A histidine sits on a helix of our target, with a phenylalanine next door and a serine- and glycine-bearing loop nearby. The target is a putative Se/S carrier protein-like domain-containing protein from Spirochaetia, possibly just one domain of it, and our binder is a nanobody, numbered sequentially along its chain. Every structure and binding effect here is computed, and none is measured.

Target: MLFIATFFTHFGAIKFREFAKKQNLECILMPVPRVLSSSCGTCARYKAEHWDIGFSDEALEGVFSLDKGDGYEQLFKAKE

Starting nanobody: QVQLQESGGGSVQAGGSLTLSCAASGYTYNSFAMGWFRQAPGKENEGVAAIDLVGGRATYADSVKGRFTISRDNAKDTVYLRMNSLKPEDTAIYYCASEVFDEEEGLSTLYWGQGTQVTVSS

A model of the two together, with the target as the first chain:
């Protein structure tokens, strides 16, 4: 399953990619899609069994499921 | 492939200012974010500031907020880090970085510069 993670900072995205890489998960950094709102313009697109791969919440802003249509279903949102 | 060249480093007394530049060359049209990292002796590499090349949104480490400003020129090939109110703890090698996304291959790559030394004396 494919997900997009958004972050409060670009540095959070970089940390997330390294965290996913240690679990042998496919993960790339890319520009945040225009239909999504994010604190920074960098997001991570990753493939996993579940959206929650155990990453620290402080850097993670949100997680969305990828859909073939135009919908991004929000699965997680940080309070800050 | 992207090459990054930092410049503008040097020595300054505490309270002073410096402006770093990072010039990008090569296949820069796929760059979507650029930023600055720093490494002080005996410390881990830390993020300092970053900017989206589309939209121009900037983010900063808490330790530099209000003192440092990241910006870019209209050509999108150069980013700047204006550093004001410098402190001895800002002493580090500053590295420019650029994130590149290849839509065709579905791949991204983070490129690094060679670094420029900033020294802030009391």
């Amino acid at each position: 399953m494919l997900f997009i993670a958004t972050f409060f900072t670009h540095f959070g995205a970089i940390k997330f990619r390294e965290f996913a890489k240690k679990q042998n998960l496919e993960c790339i950094l890319m520009p945040v899609p225009r239909v999504l709102s994010s604190s920074c313009g960098t997001c991570a697109r990753y493939k996993a069994e579940h959206w929650d791969i155990g990453f620290s919440d402080e850097a993670l802003e949100g997680v969305f499921s990828l859909d073939k249509g135009d919908g991004y279903e929000q699965l997680f949102k940080a309070k800050e | 492939q992207v090459q990054l060249q930092e410049s503008g480093g040097g020595s300054v007394q505490a309270g002073g200012s410096l402006t770093l530049s990072c010039a990008a060359s090569g296949y820069t049209y796929n760059s979507f974010a650029m930023g600055w990292f720093r490494q002080a002796p005996g410390k881990e590499n830390e993020g300092v500031a970053a900017i989206d090349l589309v939209g121009g949104r900037a983010t900063y480490a808490d330790s530099v907020k209000g003192r440092f400003t990241i910006s870019r020129d209209n050509a999108k090939d150069t980013v700047y880090l204006r550093m004001n109110s410098l402190k001895p703890e800002d002493t580090a090698i500053y590295y420019c970085a650029s994130e590149v996304f290849d839509e065709e291959e579905g791949l991204s790559t983070l490129y690094w510069g060679q670094g420029t030394q900033v020294t802030v004396s009391s």

That histidine is H10, and the binder's A50, D52 and T59 gather around it. The binder's F32 and F101 lie on the target's stretch from I28 to P31, its F37 meets F11 and I14, and its E99 pairs with R17. We compare each variant with the incumbent, the best design so far.

We begin with F32->Y/F101->E, which is inferior by the score. In the incumbent, F32 of CDR1 packs against the target's L29, M30, P31 and T42, while F101 of CDR3 covers I28, M30 and P31. The variant cannot be placed reliably. Polar groups probably suit this greasy surface poorly, though we cannot divide the blame.

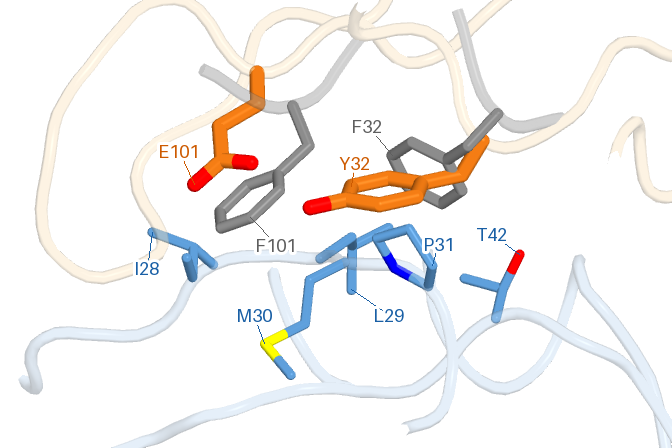
F32->Y/F101->E overlaid on the earlier pose near target I28 to P31 and T42, with old side chains gray, new ones orange and target residues blue. In every panel, a dashed line is a polar contact in that particular model; some don't hold up in repeat predictions, and the text doesn't count them.

With F32->N alone, the modelled interaction gets weaker. Again no dependable pose emerges. A small amide presumably cannot replace the broad ring lying across the target's L29, M30 and P31.

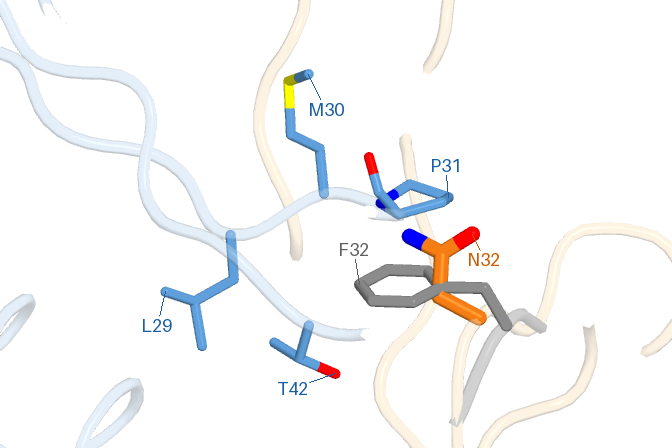
F32->N overlaid on the earlier pose, beside target L29, M30, P31 and T42.

F101->V is disfavored by the calculation, and its placement is uncertain. Valine is still hydrophobic, so spanning the target's I28, M30 and P31 seems to take size as well.

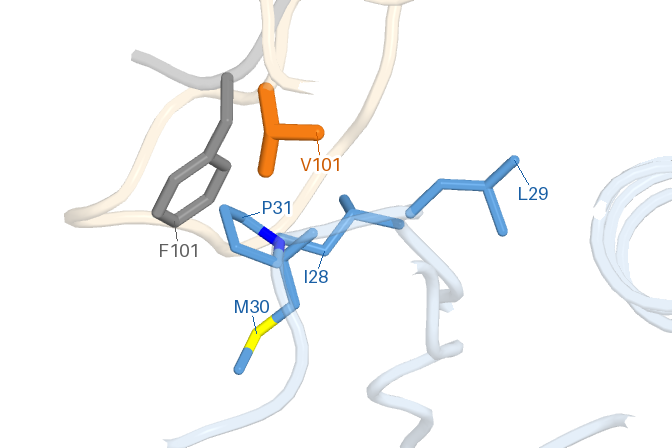
F101->V overlaid on the earlier pose, beside target I28 to P31.

Next, T59->Q/L107->V is superior by the score and becomes the incumbent. In CDR2, glutamine keeps threonine's packing on the target's T9 but gives up its packing and hydrogen bond with H10. The binder's D52 also loses its bond to H10, while A33 settles against that ring. Position 107, in CDR3, only grazes the target's I28 either way. These contacts do not readily explain the gain, and neither mutation is isolated.

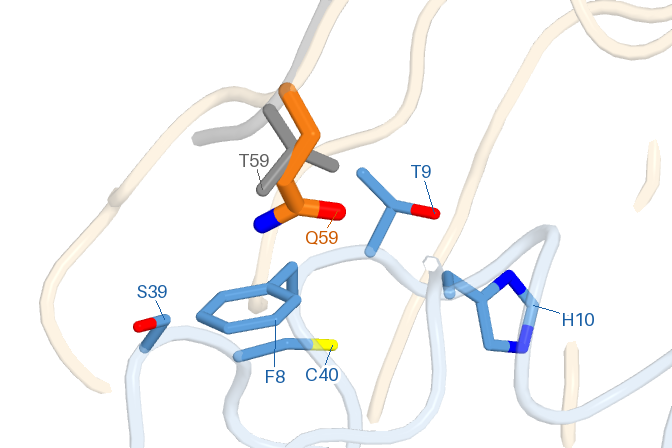
T59->Q among target F8, T9, H10, S39 and C40.

D52->Y makes the modelled interaction weaker. Tyrosine keeps the hydrogen bond to the target's G41 backbone, adds one to T42, and packs on C40 and G41. But the binder's A33, R57 and Q59 lose their holds on H10, S38 and T9, respectively. The bulky ring may be displacing its neighbors.

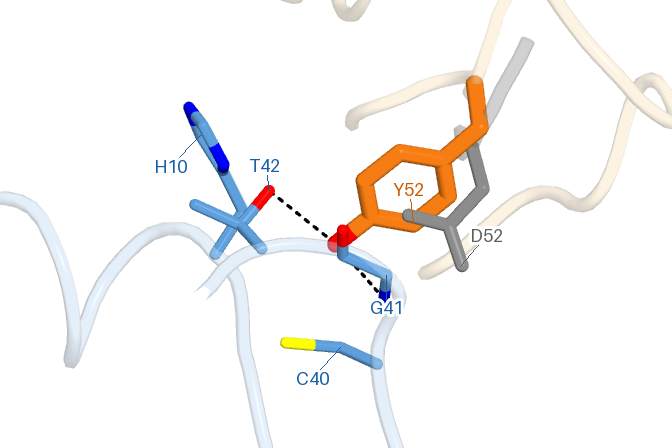
D52->Y beside target H10, C40, G41 and T42.

The calculation disfavors D52->E/Q59->T. With no trustworthy pose, we cannot follow what becomes of the contacts with the target's G41 and T9. Threonine was workable at the start, which casts suspicion on the longer glutamate, without proving the case.

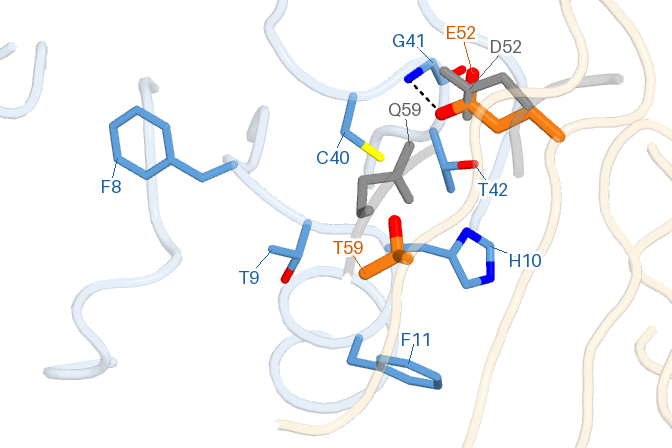
D52->E/Q59->T near target F8 to F11 and C40 to T42.

A50->V is inferior by the score. This CDR2 alanine rests against the target's F11, and with valine there is no convincing arrangement. There may simply be no room for a branched side chain.

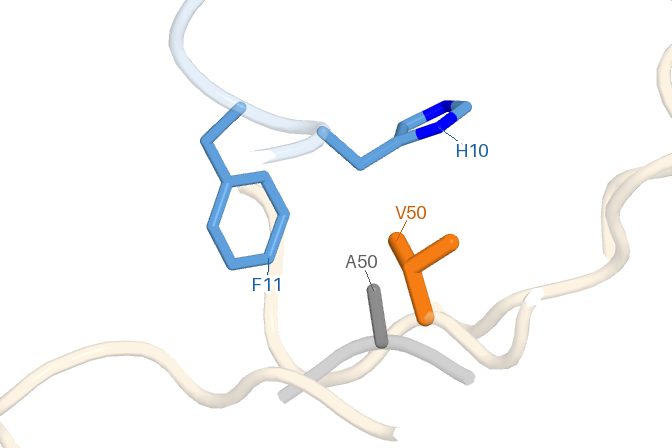
A50->V beside target H10 and F11.

With D52->N, the modelled interaction gets stronger, and we carry it forward. Asparagine keeps the bond to the target's G41 backbone, packs on that glycine and hydrogen-bonds to T42. The binder's F32 also reaches H10, and its Q59 reaches C40. An amide can both donate and accept hydrogen bonds, and it plausibly offers this without tyrosine's bulk.

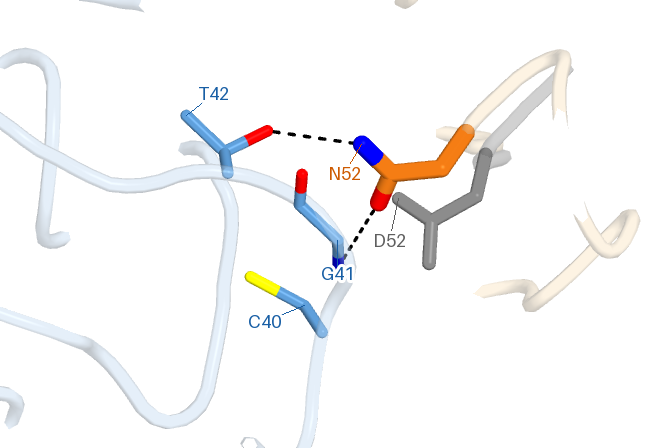
D52->N beside target C40, G41 and T42.

Now the binder's Y29->D, in CDR1, which is far inferior by the score. Neither residue makes lasting contact with the target, yet the binder's F32, A33 and E99 all lose interactions with H10. The effect looks indirect: perhaps the tyrosine holds its loop in shape.

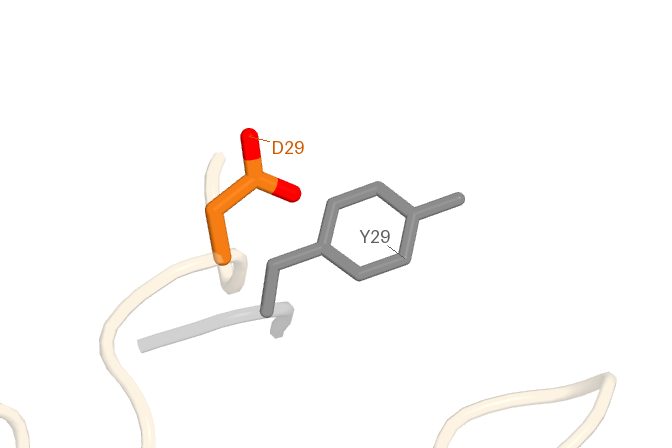
Y29->D in the binder, with no target residue close enough to draw.

G106->D is favored by the calculation and joins the incumbent. This CDR3 glycine only brushes the target's I28 and R45, whereas aspartate forms a salt bridge with R45. Giving that positive charge a partner is the likely benefit.

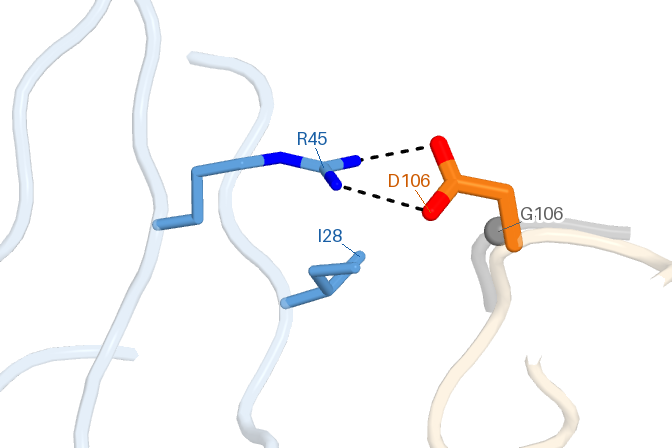
G106->D beside target I28 and R45.

E99->F/L110->D, both in CDR3, is superior by the score, and we keep the pair. E99 hydrogen-bonds to the target's H10, packs on H10 and L29, and pairs with R17. Phenylalanine instead lies against H10 and I14, while aspartate takes over the R17 salt bridge from a position where leucine hardly made contact. The binder's F32 and A33 let go of H10, and S108 loses a bond to R17. It looks like a useful division of labor between ring and charge, though the credit belongs to the pair.

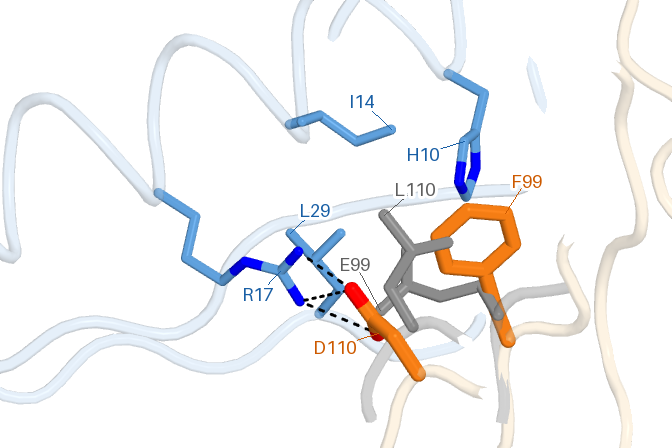
E99->F/L110->D among target H10, I14, R17 and L29.

S108->D leaves the score about level, so serine stays. Both CDR3 residues pack on the target's I28 and bond to the L29 backbone. Aspartate adds a salt bridge to R17, and the binder's F32 regains H10. With D110 already serving that arginine, another acid may have little to offer.

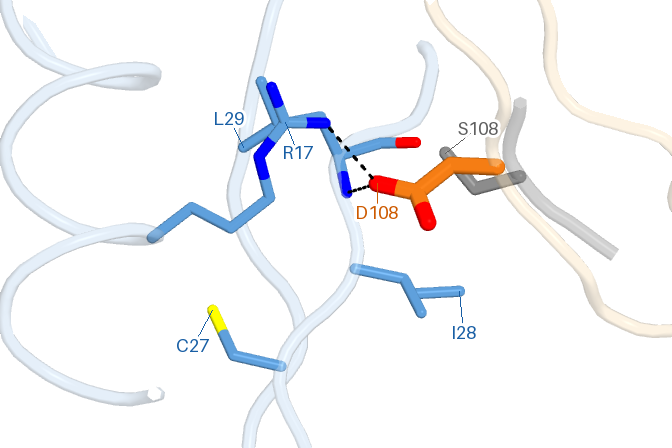
S108->D beside target R17, C27, I28 and L29.

For A33->Q/D106->Y, the modelled interaction gets weaker. In CDR1, alanine scarcely meets the target's H10 and T42, while glutamine packs on H10 and bonds to T42 and the C40 backbone. Tyrosine trades the R45 salt bridge for packing on I28, M30 and R45. Meanwhile the binder's N52 loses G41 and T42 altogether. Either loss could outweigh the new contacts.

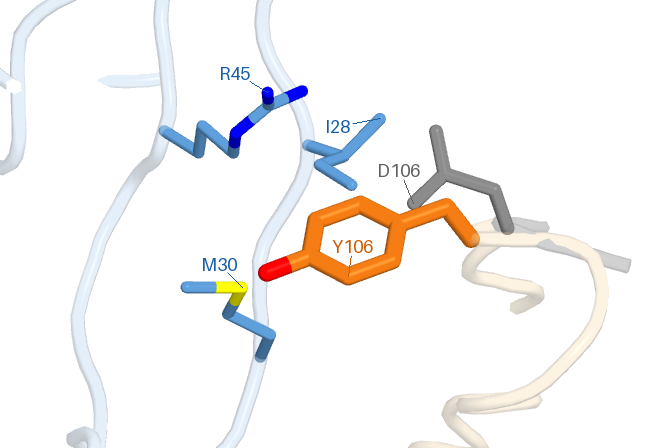
D106->Y beside target I28, M30 and R45.

D106->A/D110->N is strongly disfavored by the calculation. Alanine just skims the target's I28 and R45, asparagine finds no stable partner, and the binder's S108 comes off I28. The salt bridges to R45 and R17 vanish together, which suggests that these charges matter without telling us their separate shares.

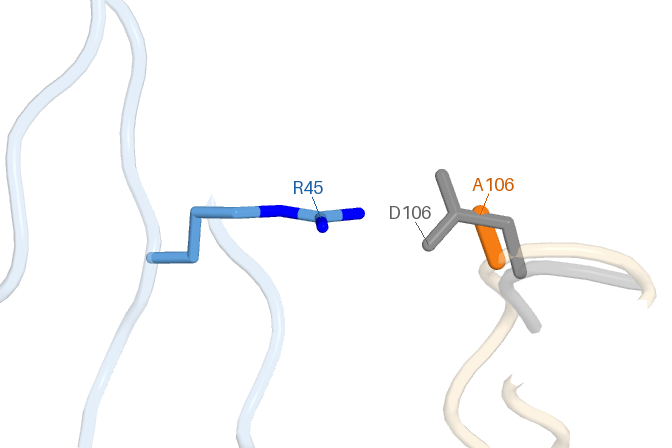
D106->A beside target R45.

With F99->V, the modelled interaction gets much weaker. Where the ring presses on the target's H10 and I14, valine makes only glancing contact with H10 and L29. This mutation stands alone, so we can infer that a small hydrophobe falls short here.

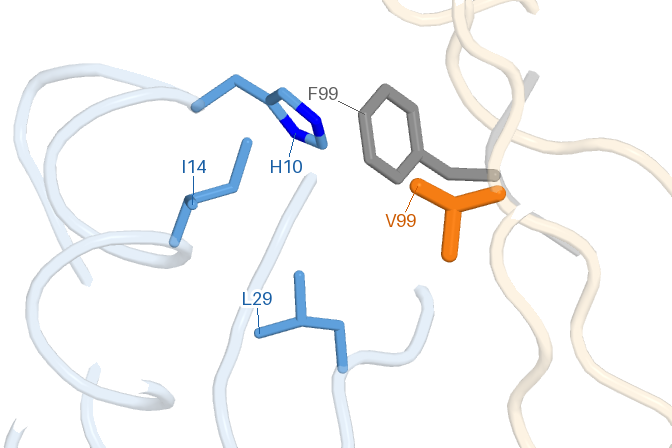
F99->V beside target H10, I14 and L29.

Q59->E comes out roughly even by the score, and glutamine stays. In the incumbent, Q59 packs on the target's T9 and bonds to the H10 backbone. Glutamate keeps those, adds packing on H10 and F11, and bonds to the F11 backbone. But the binder's N52 loses G41 and T42, so gains and losses may cancel.

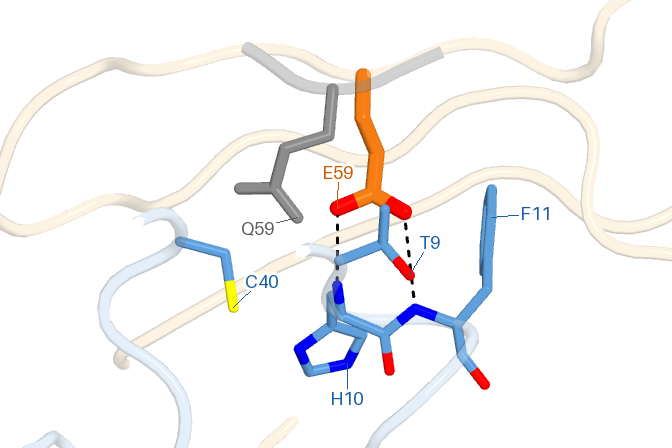
Q59->E beside target T9, H10, F11 and C40.

Our best design therefore carries D52->N/T59->Q/E99->F/G106->D/L107->V/L110->D. It is far superior to the start by the score, and its interface is predicted with confidence.

Final nanobody: QVQLQESGGGSVQAGGSLTLSCAASGYTYNSFAMGWFRQAPGKENEGVAAINLVGGRAQYADSVKGRFTISRDNAKDTVYLRMNSLKPEDTAIYYCASFVFDEEEDVSTDYWGQGTQVTVSS

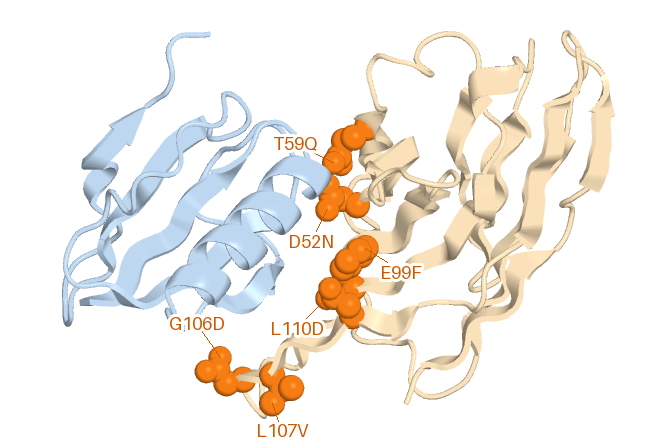
The final complex, with the target pale blue, the binder pale orange and side chains that differ from the start as orange spheres.

So what does this target want? The predictions favor large nonpolar rings at binder positions 32 and 101, over the target's I28 to P31, and phenylalanine at 99, against H10 and I14. They favor acids at 106 and 110, facing R45 and R17, and a compact amide at 52 for G41 and T42. Position 59 accepts glutamine or glutamate near T9 and H10. The binder's F37 on F11 and I14, and its R57 on the backbone of S38 and S39, also contribute contacts, though neither is varied here.

The calculations argue against shrinking the rings, enlarging the binder's A50 or N52, stripping away both acids, or turning its Y29 into aspartate. And added contacts deserve a second look, because several variants gain them while loosening a neighbor's hold, with no predicted benefit.